Scientist: The starting design is a nanobody against a barstar domain-containing protein from Methylobacteriaceae. Both chains are numbered sequentially, with no antibody numbering scheme.

The target is MPDTVIFAEREAFRRAGARCLDVGGGLDTKDALIGWYASTLPLPDYWSCNWDAFTDFLEDLSWPPDQAIDIYHDSLPLAGCPEELSIYVNILHTTVRHWRRFPEDDVRVAFHPRWEAAVSGISIEEP

The nanobody is QVQLQESGGGLVQAGGSLRLSCAASGNIEGIISMGWYRQAPGKEREFVAGIRANGLITYADSVKGRFTISRDNAKNTVYLQMNSLKPEDTAVYYCAVRKRPPGYPYGAEYYWGQGTQVTVSS

Computed backbone of the complex, before any changes:
Amino acid sequence: MPDTVIFAEREAFRRAGARCLDVGGGLDTKDALIGWYASTLPLPDYWSCNWDAFTDFLEDLSWPPDQAIDIYHDSLPLAGCPEELSIYVNILHTTVRHWRRFPEDDVRVAFHPRWEAAVSGISIEEP
Amino acid sequence: QVQLQESGGGLVQAGGSLRLSCAASGNIEGIISMGWYRQAPGKEREFVAGIRANGLITYADSVKGRFTISRDNAKNTVYLQMNSLKPEDTAVYYCAVRKRPPGYPYGAEYYWGQGTQVTVSS
């Protein structure tokens, strides 16, 4: 499995010229997490607060096309919701794989190394 | 649709330099990045370098430190300065634009130039 998510300290992950989205604490439900993304990036015409629309949103370049996007998790979202966290982490892997059809790292995803055991323990579905 | 005009290829001795240019015109809205790919005979086309409209640059590992990409935004022109050229850099170099398809608010597609030959003799 190619490494699709990164485990790094925030400053080691950053790159100049990319927009970093810092996933904060307290995003403990699907609606809160997806809503946070929608408030942070421009909404597409098809927006709905569900995992399918969220996947399409991350894959479609609804944000300004001149920016690469870095998604950083200092906090682990969906605390106490392991099924939803598994879905979310799978979507992040799928998103990174989607963007790797281009060699310019349009979307990168990292978690703080403290979450490595939790995130790496999630079963990742292959396409 | 977007039109790409390449120039600057040629024959050069190993250790030499060349500078490629590519000007984009026509439908230039929604440009994500401009850059260069290359294809040697019998090989697949490979990424060389790209520059996003905001200036973020990506290089293939094989050219990092030897090639420099730059962009003149006023002219919608991208340049590839190729220094310390090696015989393995011999290829057809293609200008590539990644942009949003015309009439769609989403997605990305590549648009290609016709290619310019770079030949590095040993």

How does it sit?

Colleague: All structures and binding effects here are model predictions, not experimental findings. The binder's CDR2 lies along the target's loop from Pro65 to Ala68, while CDR3 reaches from Asp60 and Leu61 to Phe102. The binder's Arg52 and Arg98 form salt bridges with the target's Asp106, and Arg98 also pairs with its Glu104. From the framework, Tyr37 and Phe47 rest against the target's Pro103.

Scientist: What does Gly107→Tyr do in CDR3?

Colleague: It scores far below the start, with no reliable bound structure. The backbone of Gly107 hydrogen-bonds to that of the target's Asp60. Such a close approach may leave no room for a ring, or may need a backbone shape that glycine adopts most easily.

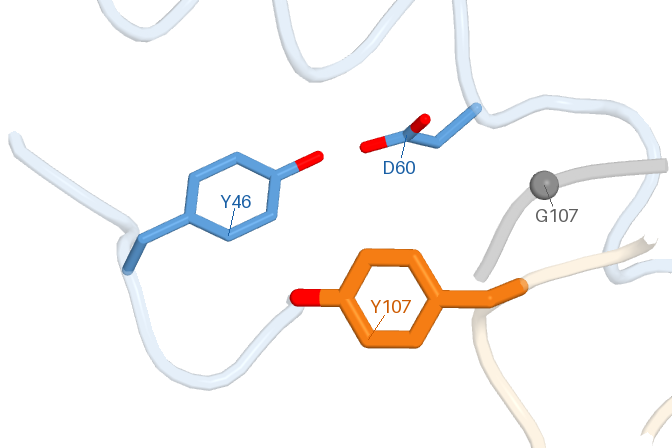
Gly107→Tyr near the target's Tyr46 and Asp60, with the old side chain gray, the new one orange and target residues blue, as in all close-ups. The close-ups each come from a single predicted structure, whose polar contacts are dashed; the discussion ignores those that don't recur across predictions.

Scientist: And Ile32→Val + Arg52→Ser?

Colleague: That variant is predicted to bind far worse. Ile32, in CDR1, lies against the target's Leu61 and Pro65. Arg52 hydrogen-bonds to the target backbone at Pro65 and Gln67 and touches Ala68, besides its salt bridge. Both replacements are shorter and serine is uncharged, but with no dependable placement, neither can be singled out.

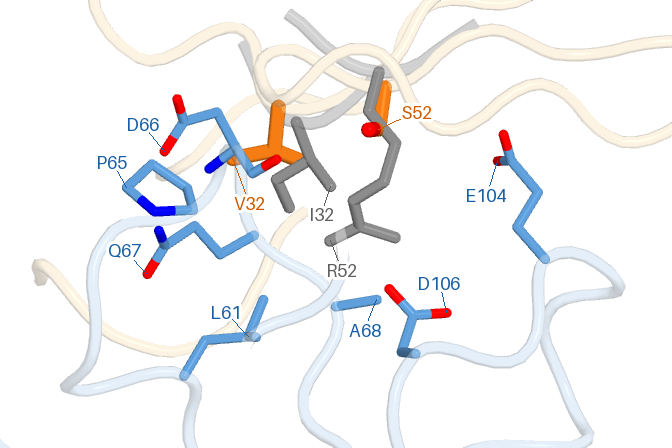
Ile32→Val + Arg52→Ser overlaid on the earlier pose, near the target's Leu61, Pro65, Gln67 and Asp106.

Scientist: How about Leu56→Arg + Tyr110→Arg?

Colleague: The pair is predicted to be severely damaging. Leu56, in CDR2, only grazes the target's Arg15 to Gly17 and Ala68, while Tyr110, in CDR3, leans on its Phe102. The variant's position is uncertain. Repulsion from Arg15 or lost aromatic packing could be responsible.

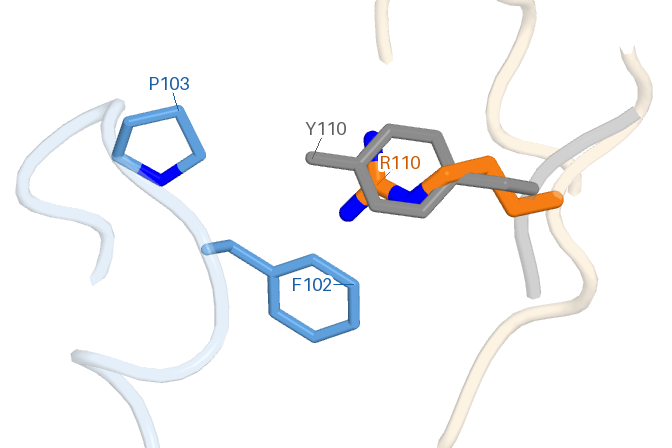
Tyr110→Arg overlaid on the earlier pose, beside the target's Phe102 and Pro103.

Scientist: What comes of Thr58→Ala in CDR2?

Colleague: It scores far below the start and finds no clear way to sit. Threonine packs against the target's Glu104, and alanine may be too small to do so. That modest contact hardly explains so large a drop, though.

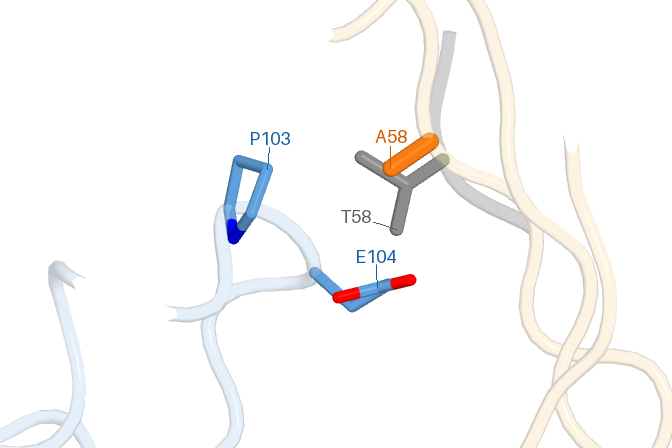
Thr58→Ala beside the target's Pro103 and Glu104.

Scientist: What happens with Arg52→Tyr?

Colleague: Predicted binding is much worse, and no convincing complex emerges. Tyrosine is large and can donate a hydrogen bond, but it has no charge to pair with the target's Asp106. Bulk alone apparently cannot replace arginine.

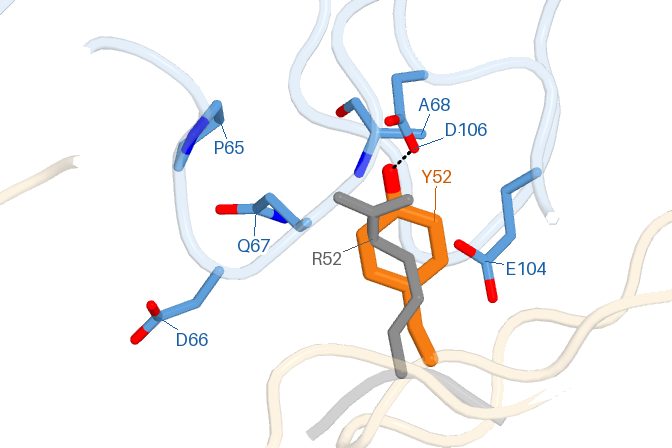
Arg52→Tyr near the target's Pro65 to Ala68, Glu104 and Asp106.

Scientist: Take Asn54→Asp + Arg100→Asn.

Colleague: This variant falls far below the start. Asn54, in CDR2, hydrogen-bonds to the target backbone at Gly17 and Asp66, and Arg100, in CDR3, does so at Leu61. The new arrangement is unresolved. Both mutations make the binder more negative against an acidic surface, and either could be costly.

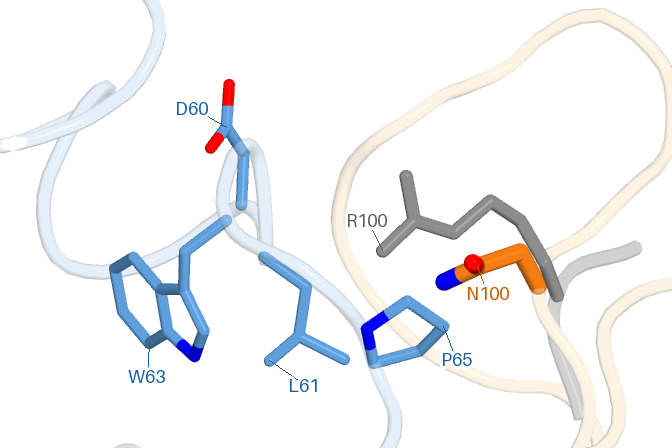
Arg100→Asn overlaid on the earlier pose, near the target's Asp60, Leu61, Trp63 and Pro65.

Scientist: Where does Ile32→Leu + Gly50→Glu land?

Colleague: It scores far below the start, without a settled binding mode. Leucine changes the branching against the target's Leu61 and Pro65. Gly50, in CDR2, just brushes the target's Glu104, so glutamate there could bring crowding and like charges together. That is plausible, but the two effects are not separated.

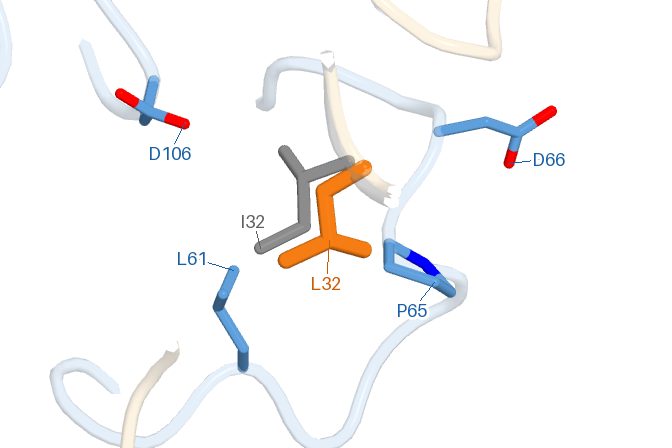
Ile32→Leu overlaid on the earlier pose, near the target's Leu61, Pro65 and Asp66.

Scientist: What about Arg52→Asn?

Colleague: It is predicted to be highly damaging, leaving no trustworthy pose. Asparagine can donate hydrogen bonds, but it is neutral and probably too short to link the target's Pro65 loop with Asp106.

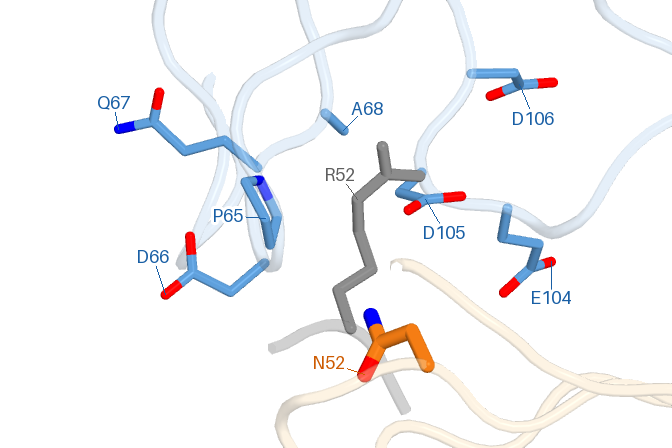
Arg52→Asn near the target's Pro65 to Ala68 and Glu104 to Asp106.

Scientist: And Arg100→Ala?

Colleague: That is predicted to bind far worse, and the nanobody cannot be placed reliably. Arginine both packs on the target's Leu61 and hydrogen-bonds to its backbone. A methyl group offers neither the reach nor the donor, so this side chain seems to help hold the starting arrangement.

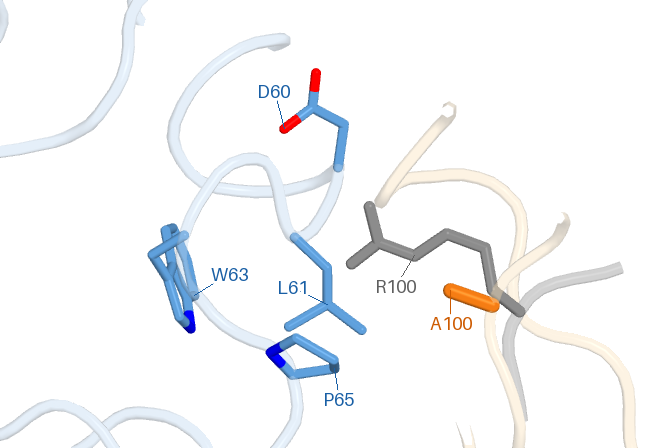
Arg100→Ala overlaid on the earlier pose, near the target's Asp60, Leu61 and Pro65.

Scientist: How does Pro105→Val + Tyr110→Phe fare?

Colleague: It scores far below the start, with its placement in doubt. Pro105 has no lasting contact with the target, and phenylalanine keeps the ring that meets the target's Phe102, so the contacts don't explain it. Proline may shape CDR3, or the tyrosine hydroxyl may matter.

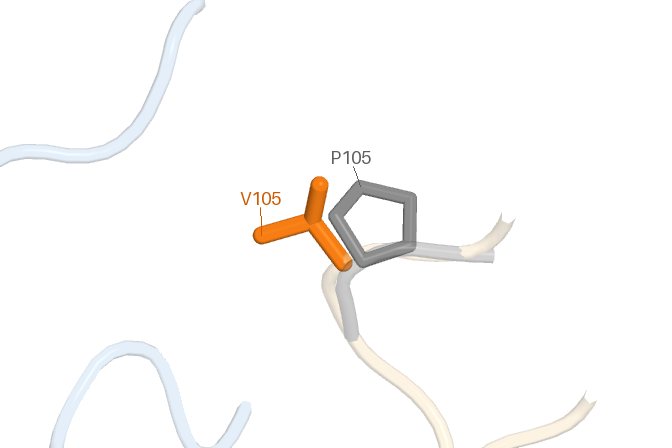
Pro105→Val overlaid on the earlier pose, with no target residue close enough to draw.

Scientist: What of Ala53→His + Arg100→Phe?

Colleague: Together they are predicted to be very damaging, and no firm pose results. Ala53, in CDR2, fits against the target's Asp66, where histidine may be too large. Phenylalanine, like alanine, lacks arginine's charge and its side-chain hydrogen bond to the target's Leu61. Either mutation might suffice.

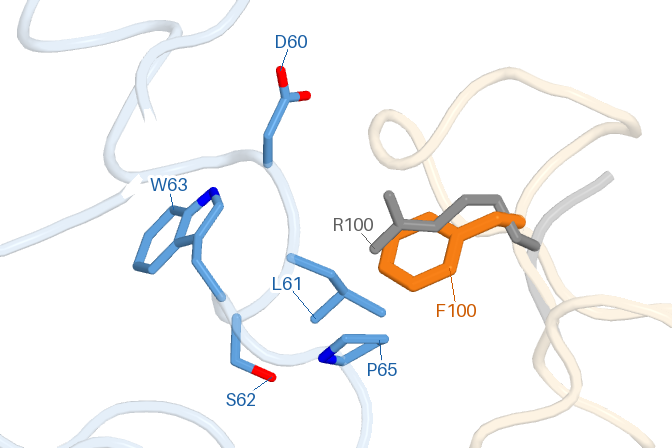
Arg100→Phe near the target's Asp60 to Trp63 and Pro65.

Scientist: What does Arg52→His give?

Colleague: It scores far below the start, again without a credible complex. Histidine is shorter and mostly uncharged at neutral pH. Taken with tyrosine and asparagine, this suggests that reaching the target's Asp106 and the nearby backbone takes a long, positive side chain.

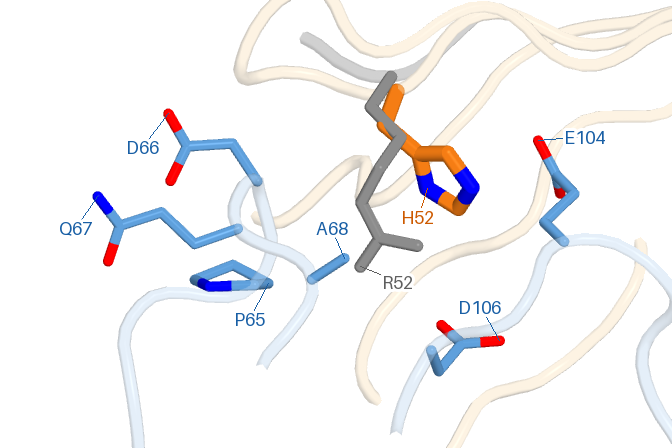
Arg52→His overlaid on the earlier pose, near the target's Pro65 to Ala68 and Asp106.

Scientist: How about Tyr106→Ile in CDR3?

Colleague: It is predicted to bind better and becomes the running best. Tyrosine touches the target's Pro44, Tyr46, Asp60 and Ser62 and hydrogen-bonds to its Asp45 backbone. Isoleucine keeps only the Asp60 contact. Elsewhere, the binder's Leu56 now packs on the target's Arg15, while Arg52 loses its bond to the target's Gln67 backbone. The contacts don't readily explain the gain, though a smaller residue may let the nanobody settle more comfortably.

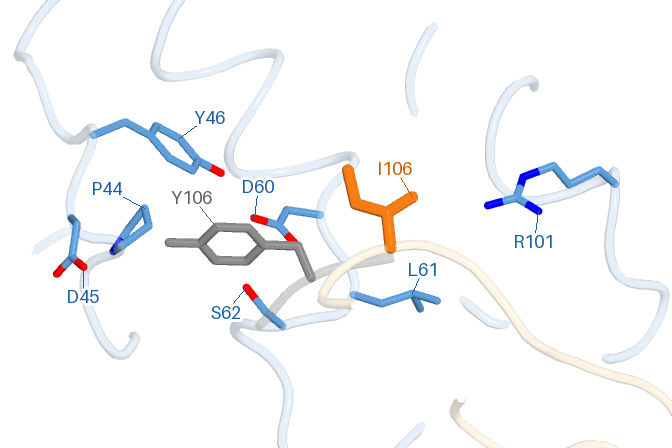
Tyr106→Ile near the target's Pro44 to Tyr46, Asp60 and Ser62.

Scientist: With Ile106 carried forward, what does Asn54→Asp do?

Colleague: It scores far below the running best, with no well-defined pose. In this background, Asn54 hydrogen-bonds to the target's Gly17 backbone. Aspartate has nearly the same shape, but it lacks the amide donor and brings a negative charge near the target's Asp66, which probably accounts for the loss.

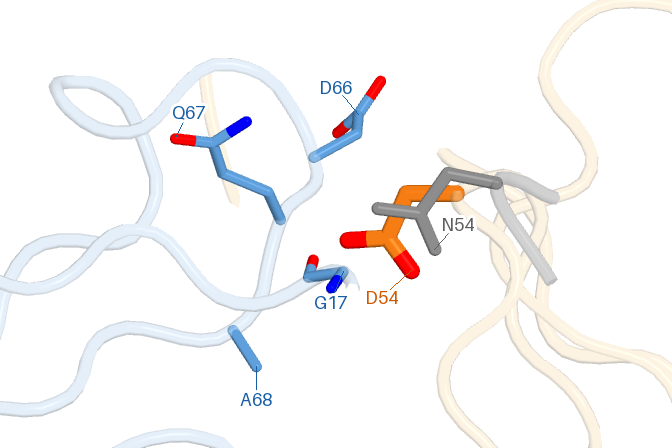
Asn54→Asp overlaid on the earlier pose, near the target's Gly17 and Asp66 to Ala68.

Scientist: And Arg98→Lys + Ala108→Phe, both in CDR3?

Colleague: The variant is predicted to bind worse than the running best. Lysine keeps the salt bridges to the target's Glu104 and Asp106 but loses arginine's packing on Phe102. Phenylalanine retains alanine's contact with the target's Phe102 and adds Trp99. Arginine's flat end may be missed, or the new ring may crowd the loop.

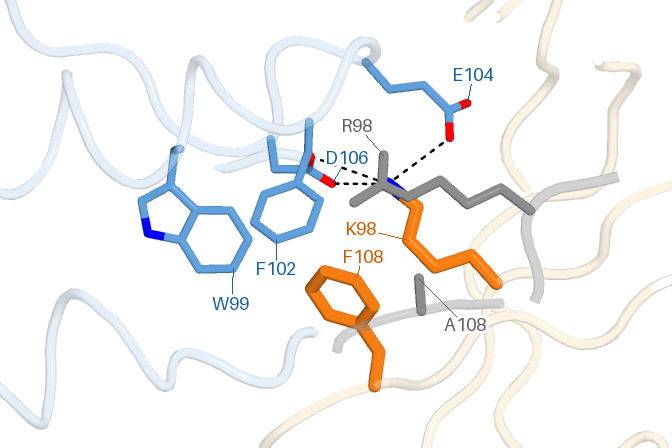
Arg98→Lys + Ala108→Phe near the target's Trp99, Phe102, Glu104 and Asp106.

Scientist: What about Arg98→Asn + Ile106→Tyr?

Colleague: It scores far below the running best and has no reliable placement. Asparagine cannot form salt bridges with the target's Glu104 and Asp106, and tyrosine undoes the earlier gain beside its Asp60. Since the start holds a pose with Tyr106, the lost charge is the likelier cause, though it is not tested alone.

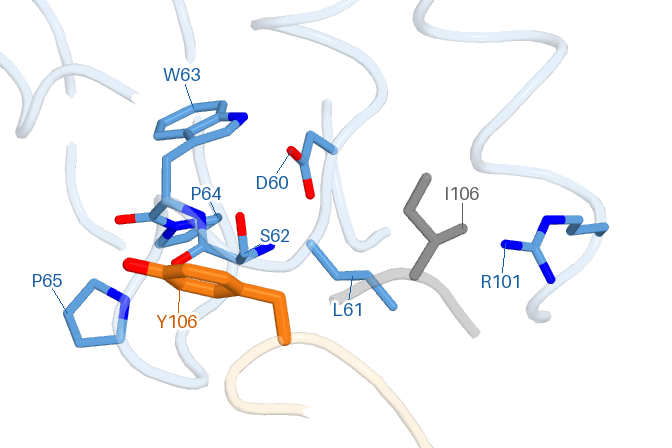
Ile106→Tyr overlaid on the earlier pose, near the target's Asp60 to Pro65 and Arg101.

Scientist: How does Ile106→Ser + Ala108→Gly compare?

Colleague: The pair is predicted to be advantageous and becomes the running best. Serine keeps isoleucine's contact with the target's Asp60, adds packing on Trp99 and hydrogen-bonds to the Glu59 backbone. Its own backbone bonds to the target's Arg101. Glycine, unlike alanine, only skims the target's Phe102. Smaller residues may let CDR3 nestle against these helical positions, but the credit belongs to the pair.

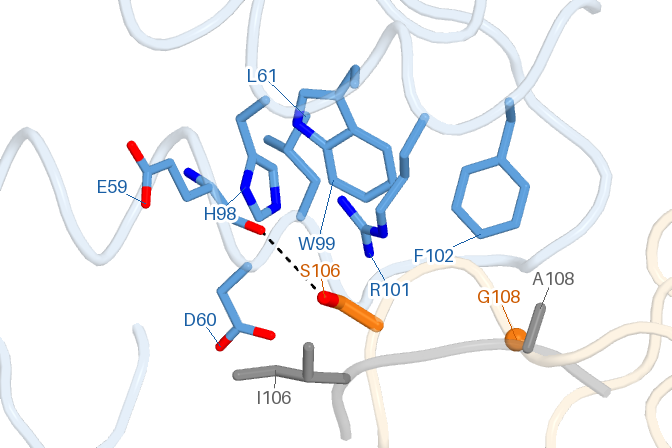
Ile106→Ser + Ala108→Gly near the target's Glu59, Asp60, Trp99, Arg101 and Phe102.

Scientist: Which design is best overall?

Colleague: The one carrying Tyr106→Ser + Ala108→Gly relative to the start. It is predicted to bind far better than the starting design, with moderate confidence in its interface.

Its sequence is QVQLQESGGGLVQAGGSLRLSCAASGNIEGIISMGWYRQAPGKEREFVAGIRANGLITYADSVKGRFTISRDNAKNTVYLQMNSLKPEDTAVYYCAVRKRPPGYPSGGEYYWGQGTQVTVSS

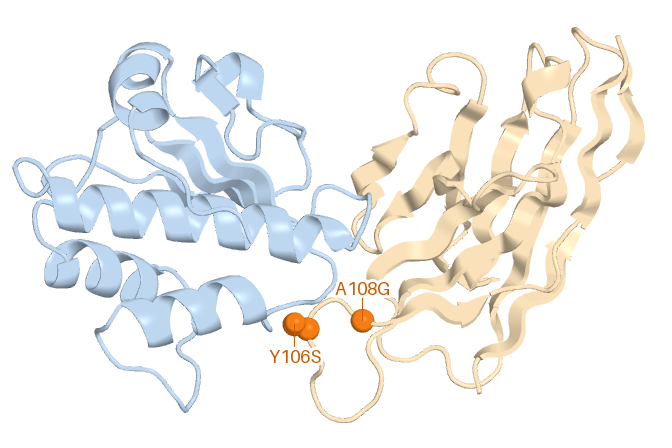
The final complex, with the target pale blue, the binder pale orange and side chains that differ from the start as orange spheres.

Scientist: So what does this target want from a binder?

Colleague: The predictions favor long, positive side chains facing its acidic loop: binder Arg52 against Asp106, and Arg98 against both Glu104 and Asp106. The binder's Ser33, Phe47 and Thr58 also surround the target's Glu104, while Arg98 and Tyr110 pack on its Phe102. They favor a neutral donor, Asn54, toward the target's Gly17 backbone, and keeping Arg100, which ends up against the target's Pro65.

Further along CDR3, they favor small residues: glycine at 107, and serine at 106 together with glycine at 108, facing the target's Glu59, Asp60, Trp99 and Arg101. They argue against tyrosine at 106 or 107, an acid at 54, trimming Thr58, and neutral replacements for the interface arginines.